# A nanobody against a Liberibacter PD-(D/E)XK nuclease family protein

An isoleucine on a strand of the target, a PD-(D/E)XK nuclease family protein from Liberibacter, met all three CDRs of the starting nanobody. Around it lay a hydrophobic patch and nearby glutamates. Nothing here was measured: every structure and outcome is a computed prediction.

Target sequence: MFYKKHILVSGRIDQISISQKNIFIFEYKTHHHVPEEIECIPSSHIAQLSIYEKILKDSYPDKSLTCLLIYVSQPKIFIIPQDKLNKAFAEIETTIS

Starting nanobody: QVQLVESGGSLVQPGGSLRLSCAASGRTDSLLATGWFRQAPGKEREFVAAIILKIGLKNYADSAKGRFTLSRDNTKNTVYLQMNSLKPDDTAVYYCAAIAPGGYVGNKNYYDYWGQGTQVTVSS

Predicted starting complex, target first:
Amino acid sequence: MFYKKHILVSGRIDQISISQKNIFIFEYKTHHHVPEEIECIPSSHIAQLSIYEKILKDSYPDKSLTCLLIYVSQPKIFIIPQDKLNKAFAEIETTIS
Amino acid sequence: QVQLVESGGSLVQPGGSLRLSCAASGRTDSLLATGWFRQAPGKEREFVAAIILKIGLKNYADSAKGRFTLSRDNTKNTVYLQMNSLKPDDTAVYYCAAIAPGGYVGNKNYYDYWGQGTQVTVSS
Repeated sequence: MFYKKHILVSGRIDQISISQKNIFIFEYKTHHHVPEEIECIPSSHIAQLSIYEKILKDSYPDKSLTCLLIYVSQPKIFIIPQDKLNKAFAEIETTIS
Repeated sequence: QVQLVESGGSLVQPGGSLRLSCAASGRTDSLLATGWFRQAPGKEREFVAAIILKIGLKNYADSAKGRFTLSRDNTKNTVYLQMNSLKPDDTAVYYCAAIAPGGYVGNKNYYDYWGQGTQVTVSS
């Protein structure tokens, strides 16, 4: 069973799919300049996902979270590794402390 | 630990069809995506298609679009690649692979687990 939820942040639309065991966070990008590799993804895109992932992980600690970044023009599908999300969130915490 | 086993590779005539299978065993709950790659003699292993396992989202290389179709059977932990309208240029060893930690689904370097490969030969 899937629950679908739309969260609007900074004028962009994100999608969340929630099941019994899994949460999927979808971030869609329509930009013409599609990253060649995961290391080329703008840090602001990863940071945005890290905030969502942290909020949902705190609310649903027993569910597995997967963040997808989808550039629709080609398309390219990126699964954002947990270590990149963790690093991005830690950098946000350092900036606001 | 995850093991991937491909099957279904064969000799077929141009215009023919084959279905490849990739059966996964072990700790398969950790897998995020399964992909198919192929390697012709003297060439680099290239992306063919991938599926995000729990949601069924698919991505195809240009060479596969319109001819190849991914599907899966969750009850058997098996992903299938249906290959139609086969051409001699499709001759290659086909590898099943899987992503656990993440990455770009079209880049072989993000795949953590690989099968042994199955030979597909398209010849008259």

Numbering runs sequentially along each chain, without an antibody scheme. All mutations were in the binder.

## CDR3 and the target strand

The affinity of the Y104N, V105F variant probably sank far below that of the starting design. In CDR3, Y104 had rested on the target's K76 and F78, while V105 had packed against target I77 and I79 and shared a backbone hydrogen bond with I77. No reliable complex emerged. Losing the ring or crowding the strand pairing could each explain that.

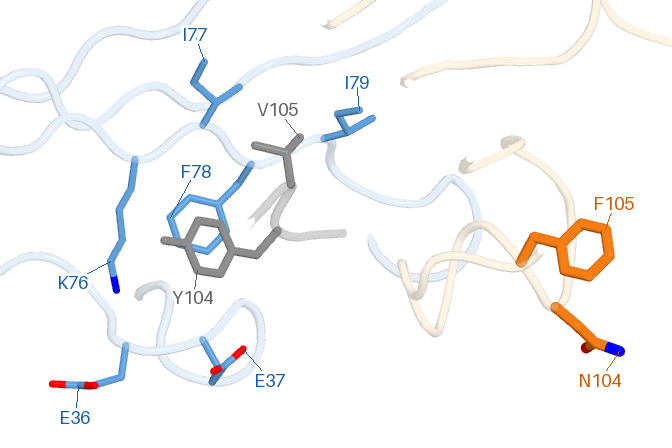
Y104N and V105F laid onto the earlier pose near target K76, I77, F78 and I79, with old side chains gray, new ones orange and target residues blue. Only one of the repeated predictions is pictured each time, with dashes for its possible hydrogen bonds; the text follows the consensus of the predictions, so the two can differ.

With A33F and Y104F, the nanobody was predicted to bind much less strongly. Again it had no dependable pose. Binder position 104 kept its ring and lost only a hydroxyl, whereas A33 in CDR1, which had grazed target I79, became much bulkier. Crowding at 33 was plausible, but neither mutation was tried alone.

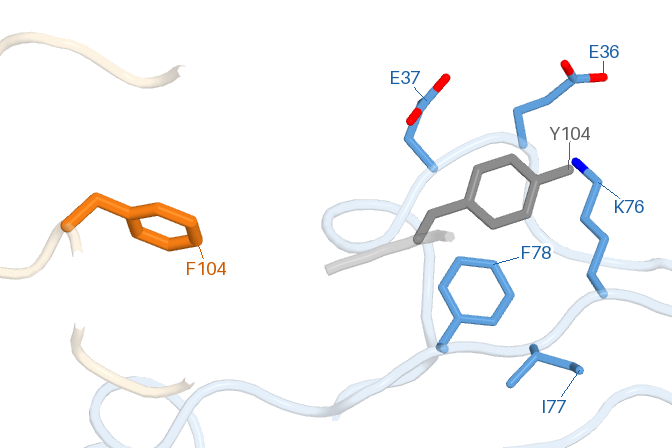
Y104F laid onto the earlier pose near target E36, E37, K76, I77 and F78.

## CDR2 and the neighboring CDR3 glycines

For I55L with G102L, predicted binding worsened. In CDR2, L55 kept isoleucine's packing on target F24 and F26. In CDR3, L102 settled against target P81, which glycine had only brushed. Contacts appeared elsewhere, but the binder's I52, L57 and Y110 lost their packing on target I79, I77 and I38, respectively, suggesting a shifted fit.

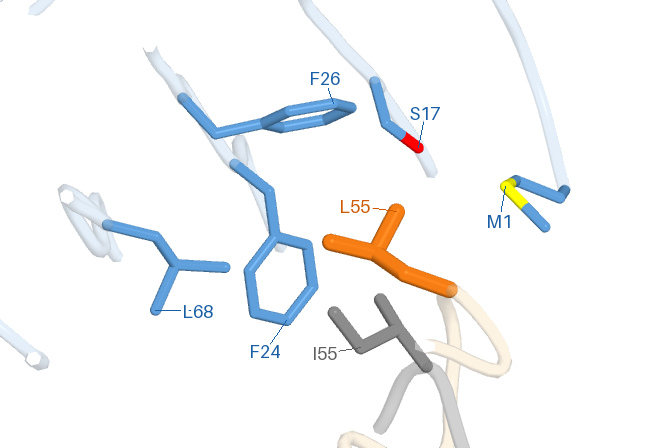
I55L beside target S17, F24, F26 and L68.

When the binder took on L57P and V105S, its predicted engagement was severely impaired. Both original side chains had covered target I77, and the variant could not be placed reliably. Proline restricts the backbone and serine is small and polar, so either might have undone this hydrophobic contact.

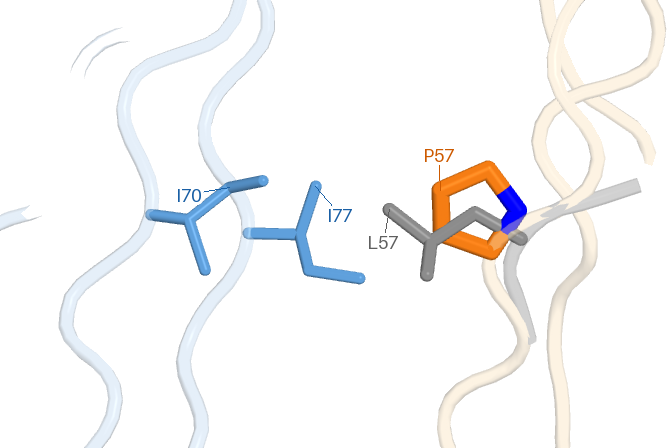
L57P laid onto the earlier pose near target I70 and I77.

G106R sent predicted binding far down relative to the best design so far. The glycine had made no lasting target contact, yet replacing it left no credible pose. CDR3 may have needed its small size or backbone freedom immediately after V105.

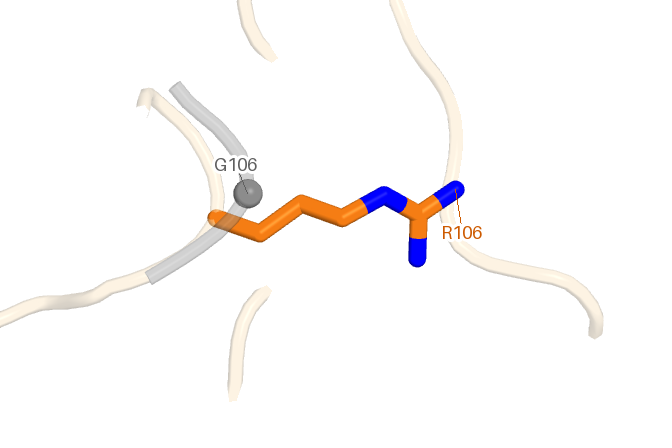
G106R, with no target residue close enough to be drawn.

Under L57F, modelled affinity moved downward. The binder's leucine had packed on target I77, whereas the ring lay against target F26 and I70. Binder I52 also reached target L68. Covering I77 apparently mattered more than these additions.

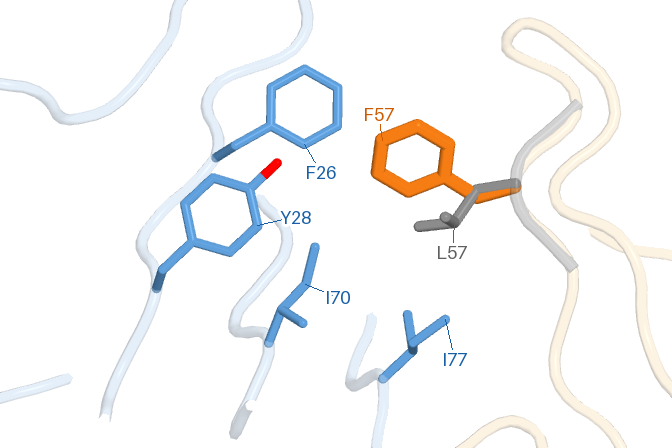
L57F among target F26, Y28, I70 and I77.

The affinity of the I55V, K58T variant probably rose above that of the best design so far. Binder V55 still packed on target F24 and F26, and T58, like the lysine, only skimmed target I77. Binder I52 gained target L68, and L57 gained target I70 while keeping I77. CDR2 may have seated more closely, though neither mutation could be credited alone. Both were carried forward.

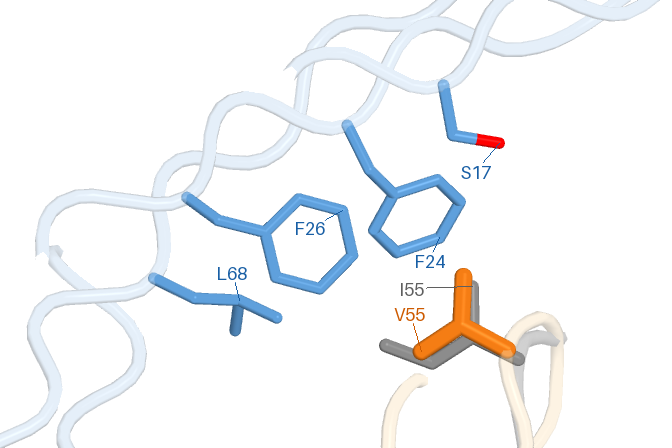
I55V beside target S17, F24, F26 and L68.

## CDR1, CDR2 and the acidic edge

With L32G and T58S, the nanobody was expected to bind far less strongly. Glycine gave up nearly all of the CDR1 leucine's packing on target I79, while S58 stayed marginal to target I77. Binder V105 also lost its packing on I77, although K54 gained a hydrogen bond to target N22. The missing hydrophobic side chain at 32 was the likelier cause.

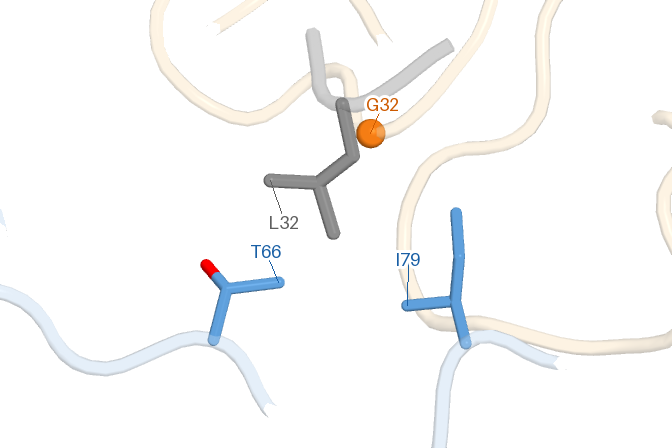
L32G near target T66 and I79.

For N59V with Y110R, computed binding worsened sharply. In CDR2, V59 still packed on target I77. In CDR3, arginine exchanged tyrosine's packing on target I38 and hydrogen bond to E39 for salt bridges with target E37 and E39. These favorable-looking contacts did not explain the loss.

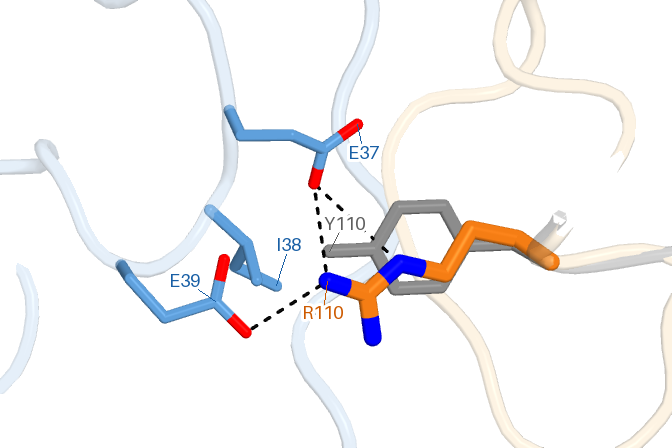
Y110R beside target E37, I38 and E39.

When the binder took on G102N and Y104D, its engagement was likely impaired. Binder N102 remained peripheral, and D104 kept contact with target K76 and F78 while adding a salt bridge to K76. However, binder I52 came away from target I77 and I79, and Y110 lost its hydrogen bond to target E39. The new charge pair apparently could not compensate.

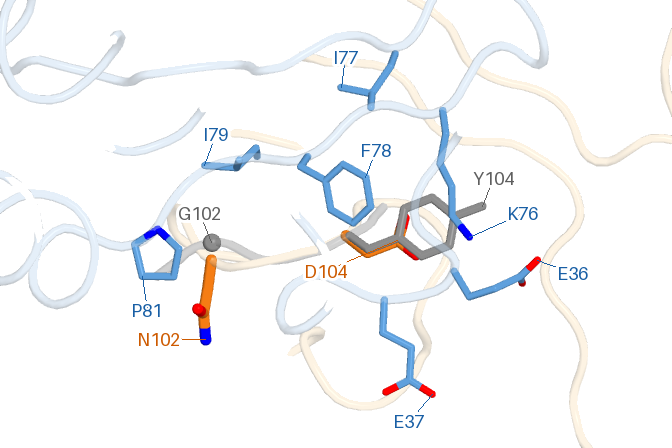
Y104D and G102N near target E37, K76, F78, I79 and P81.

L32V with Y110K put predicted binding up relative to the best design so far. Valine preserved the binder's packing on target I79, and lysine replaced tyrosine's contacts with a salt bridge to target E39. Binder N59 also gained a hydrogen bond to the backbone of target I77. The benefit could not be divided between the mutations, and both were kept.

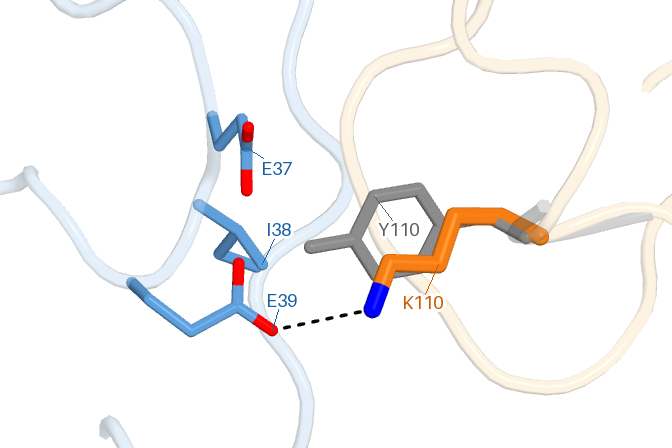
Y110K beside target E37, I38 and E39.

## Around the strand pairing

Under P101K, modelled affinity moved upward. The CDR3 proline had just brushed target I79, and lysine made only glancing contact with target I79 and P81. Contacts did not account for the gain, though removing proline may have relaxed the loop. The mutation was carried forward.

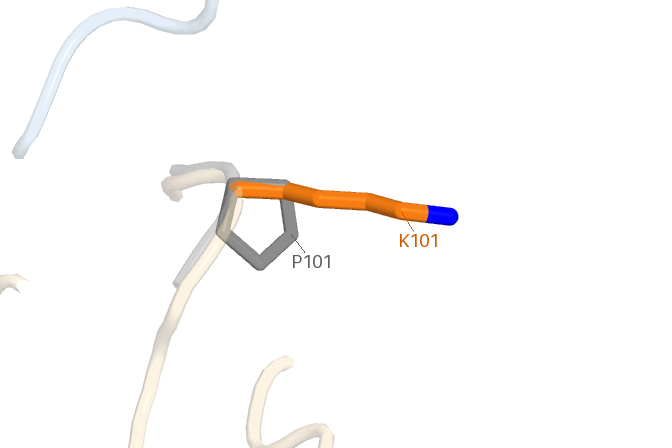
P101K, with no target residue near enough to be shown.

The N59W variant's affinity probably fell far below that of the best design so far. The asparagine had by now been hydrogen bonding to the backbone of target P75 and I77, and tryptophan only packed against them. Binder I52 lost target I77, L57 lost target I70, and framework K65 lost its hydrogen bond to the backbone of target Q74. The large ring seemed to have displaced its neighbors.

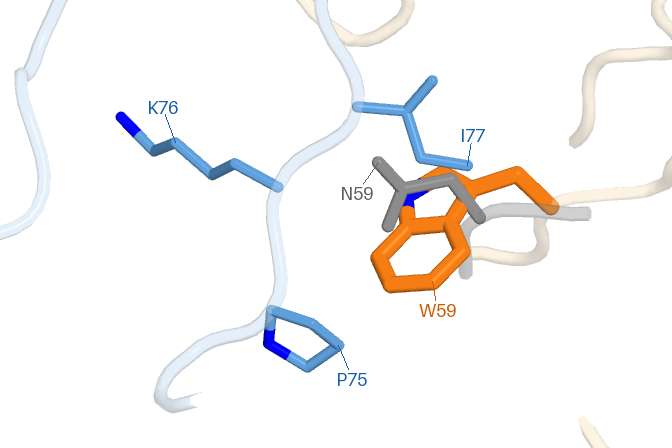
N59W against target P75, K76 and I77.

With N59E and G102I, the nanobody was predicted to bind much less strongly. No trustworthy pose was found. Glutamate lacks asparagine's side-chain hydrogen bond donor, and isoleucine added bulk next to the backbone pairing at binder G103. Either could have been responsible.

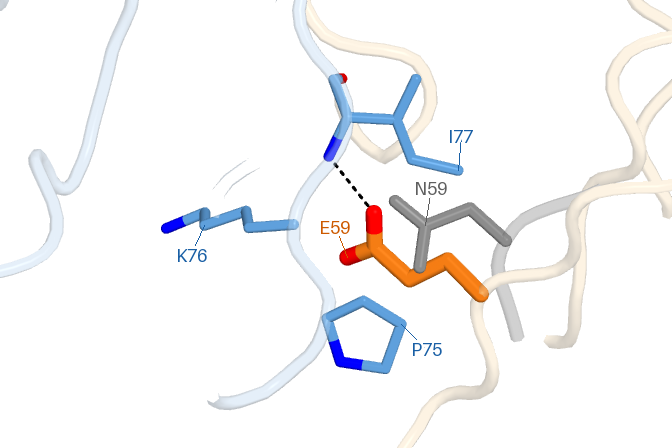
N59E near target P75, K76 and I77.

For K110D, predicted binding held about level. The salt bridge to target E39 disappeared, and aspartate found no steady partner. That bridge therefore seemed to contribute little, perhaps because it lay exposed to solvent. The binder retained K110.

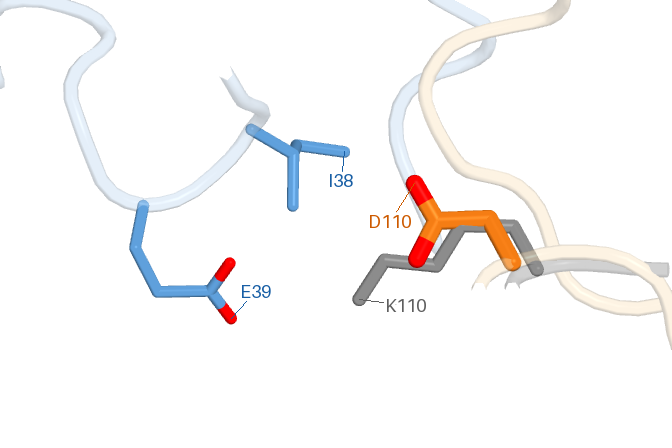
K110D near target I38 and E39.

When the binder took on G103M, its predicted engagement was greatly impaired. The glycine had formed a backbone hydrogen bond with target I79, and the variant had no convincing pose. A side chain here probably obstructed the close approach of the backbones or disfavored the loop's shape.

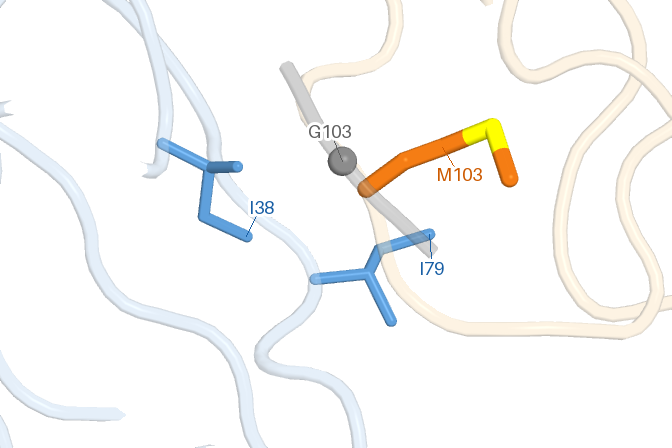
G103M near target I38 and I79.

## The resulting interface

The best design overall carried L32V, I55V, K58T, P101K and Y110K. It was predicted to bind far better than the starting nanobody, with a confidently modelled interface.

Final nanobody: QVQLVESGGSLVQPGGSLRLSCAASGRTDSLVATGWFRQAPGKEREFVAAIILKVGLTNYADSAKGRFTLSRDNTKNTVYLQMNSLKPDDTAVYYCAAIAKGGYVGNKNKYDYWGQGTQVTVSS

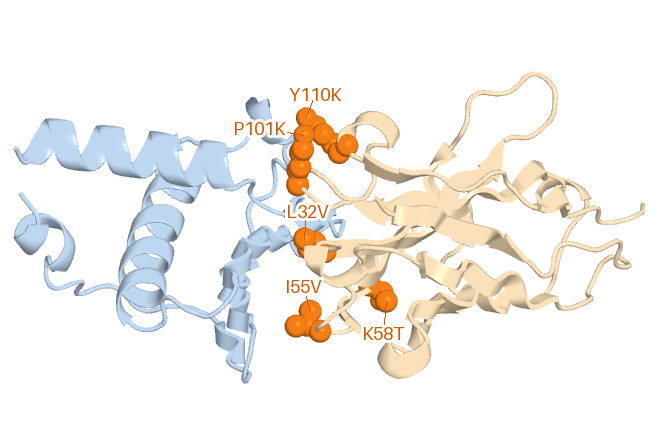
The final complex, with the target pale blue, the binder pale orange and side chains that differ from the start as orange spheres.

## What the target wants from a binder

The predictions favored backbone pairing with the target's I77 and I79 through binder V105 and G103, covered by aliphatic side chains at binder positions 32, 52, 57 and 105. Valine suited 32, and leucine suited 57 better than phenylalanine. Binder V55 served the target's F24 and F26. Y104 lay over target K76 and F78, although its importance was never isolated.

Among polar contacts, the predictions favored asparagine at binder position 59, where it could hydrogen bond to the target backbone. Every variant replacing it fared much worse. Binder K54 and N107 supplied hydrogen bonds to target N22 and E37 but were never mutated. Lysine was preferred to proline at binder position 101, while the charge at 110 mattered little.

The predictions argued against replacing binder G103 or G106 with large residues, and less directly against changing G102, which was only ever mutated alongside another position. They also gave no support for trading coverage of the target's I77 and I79 for extra bulk or salt bridges.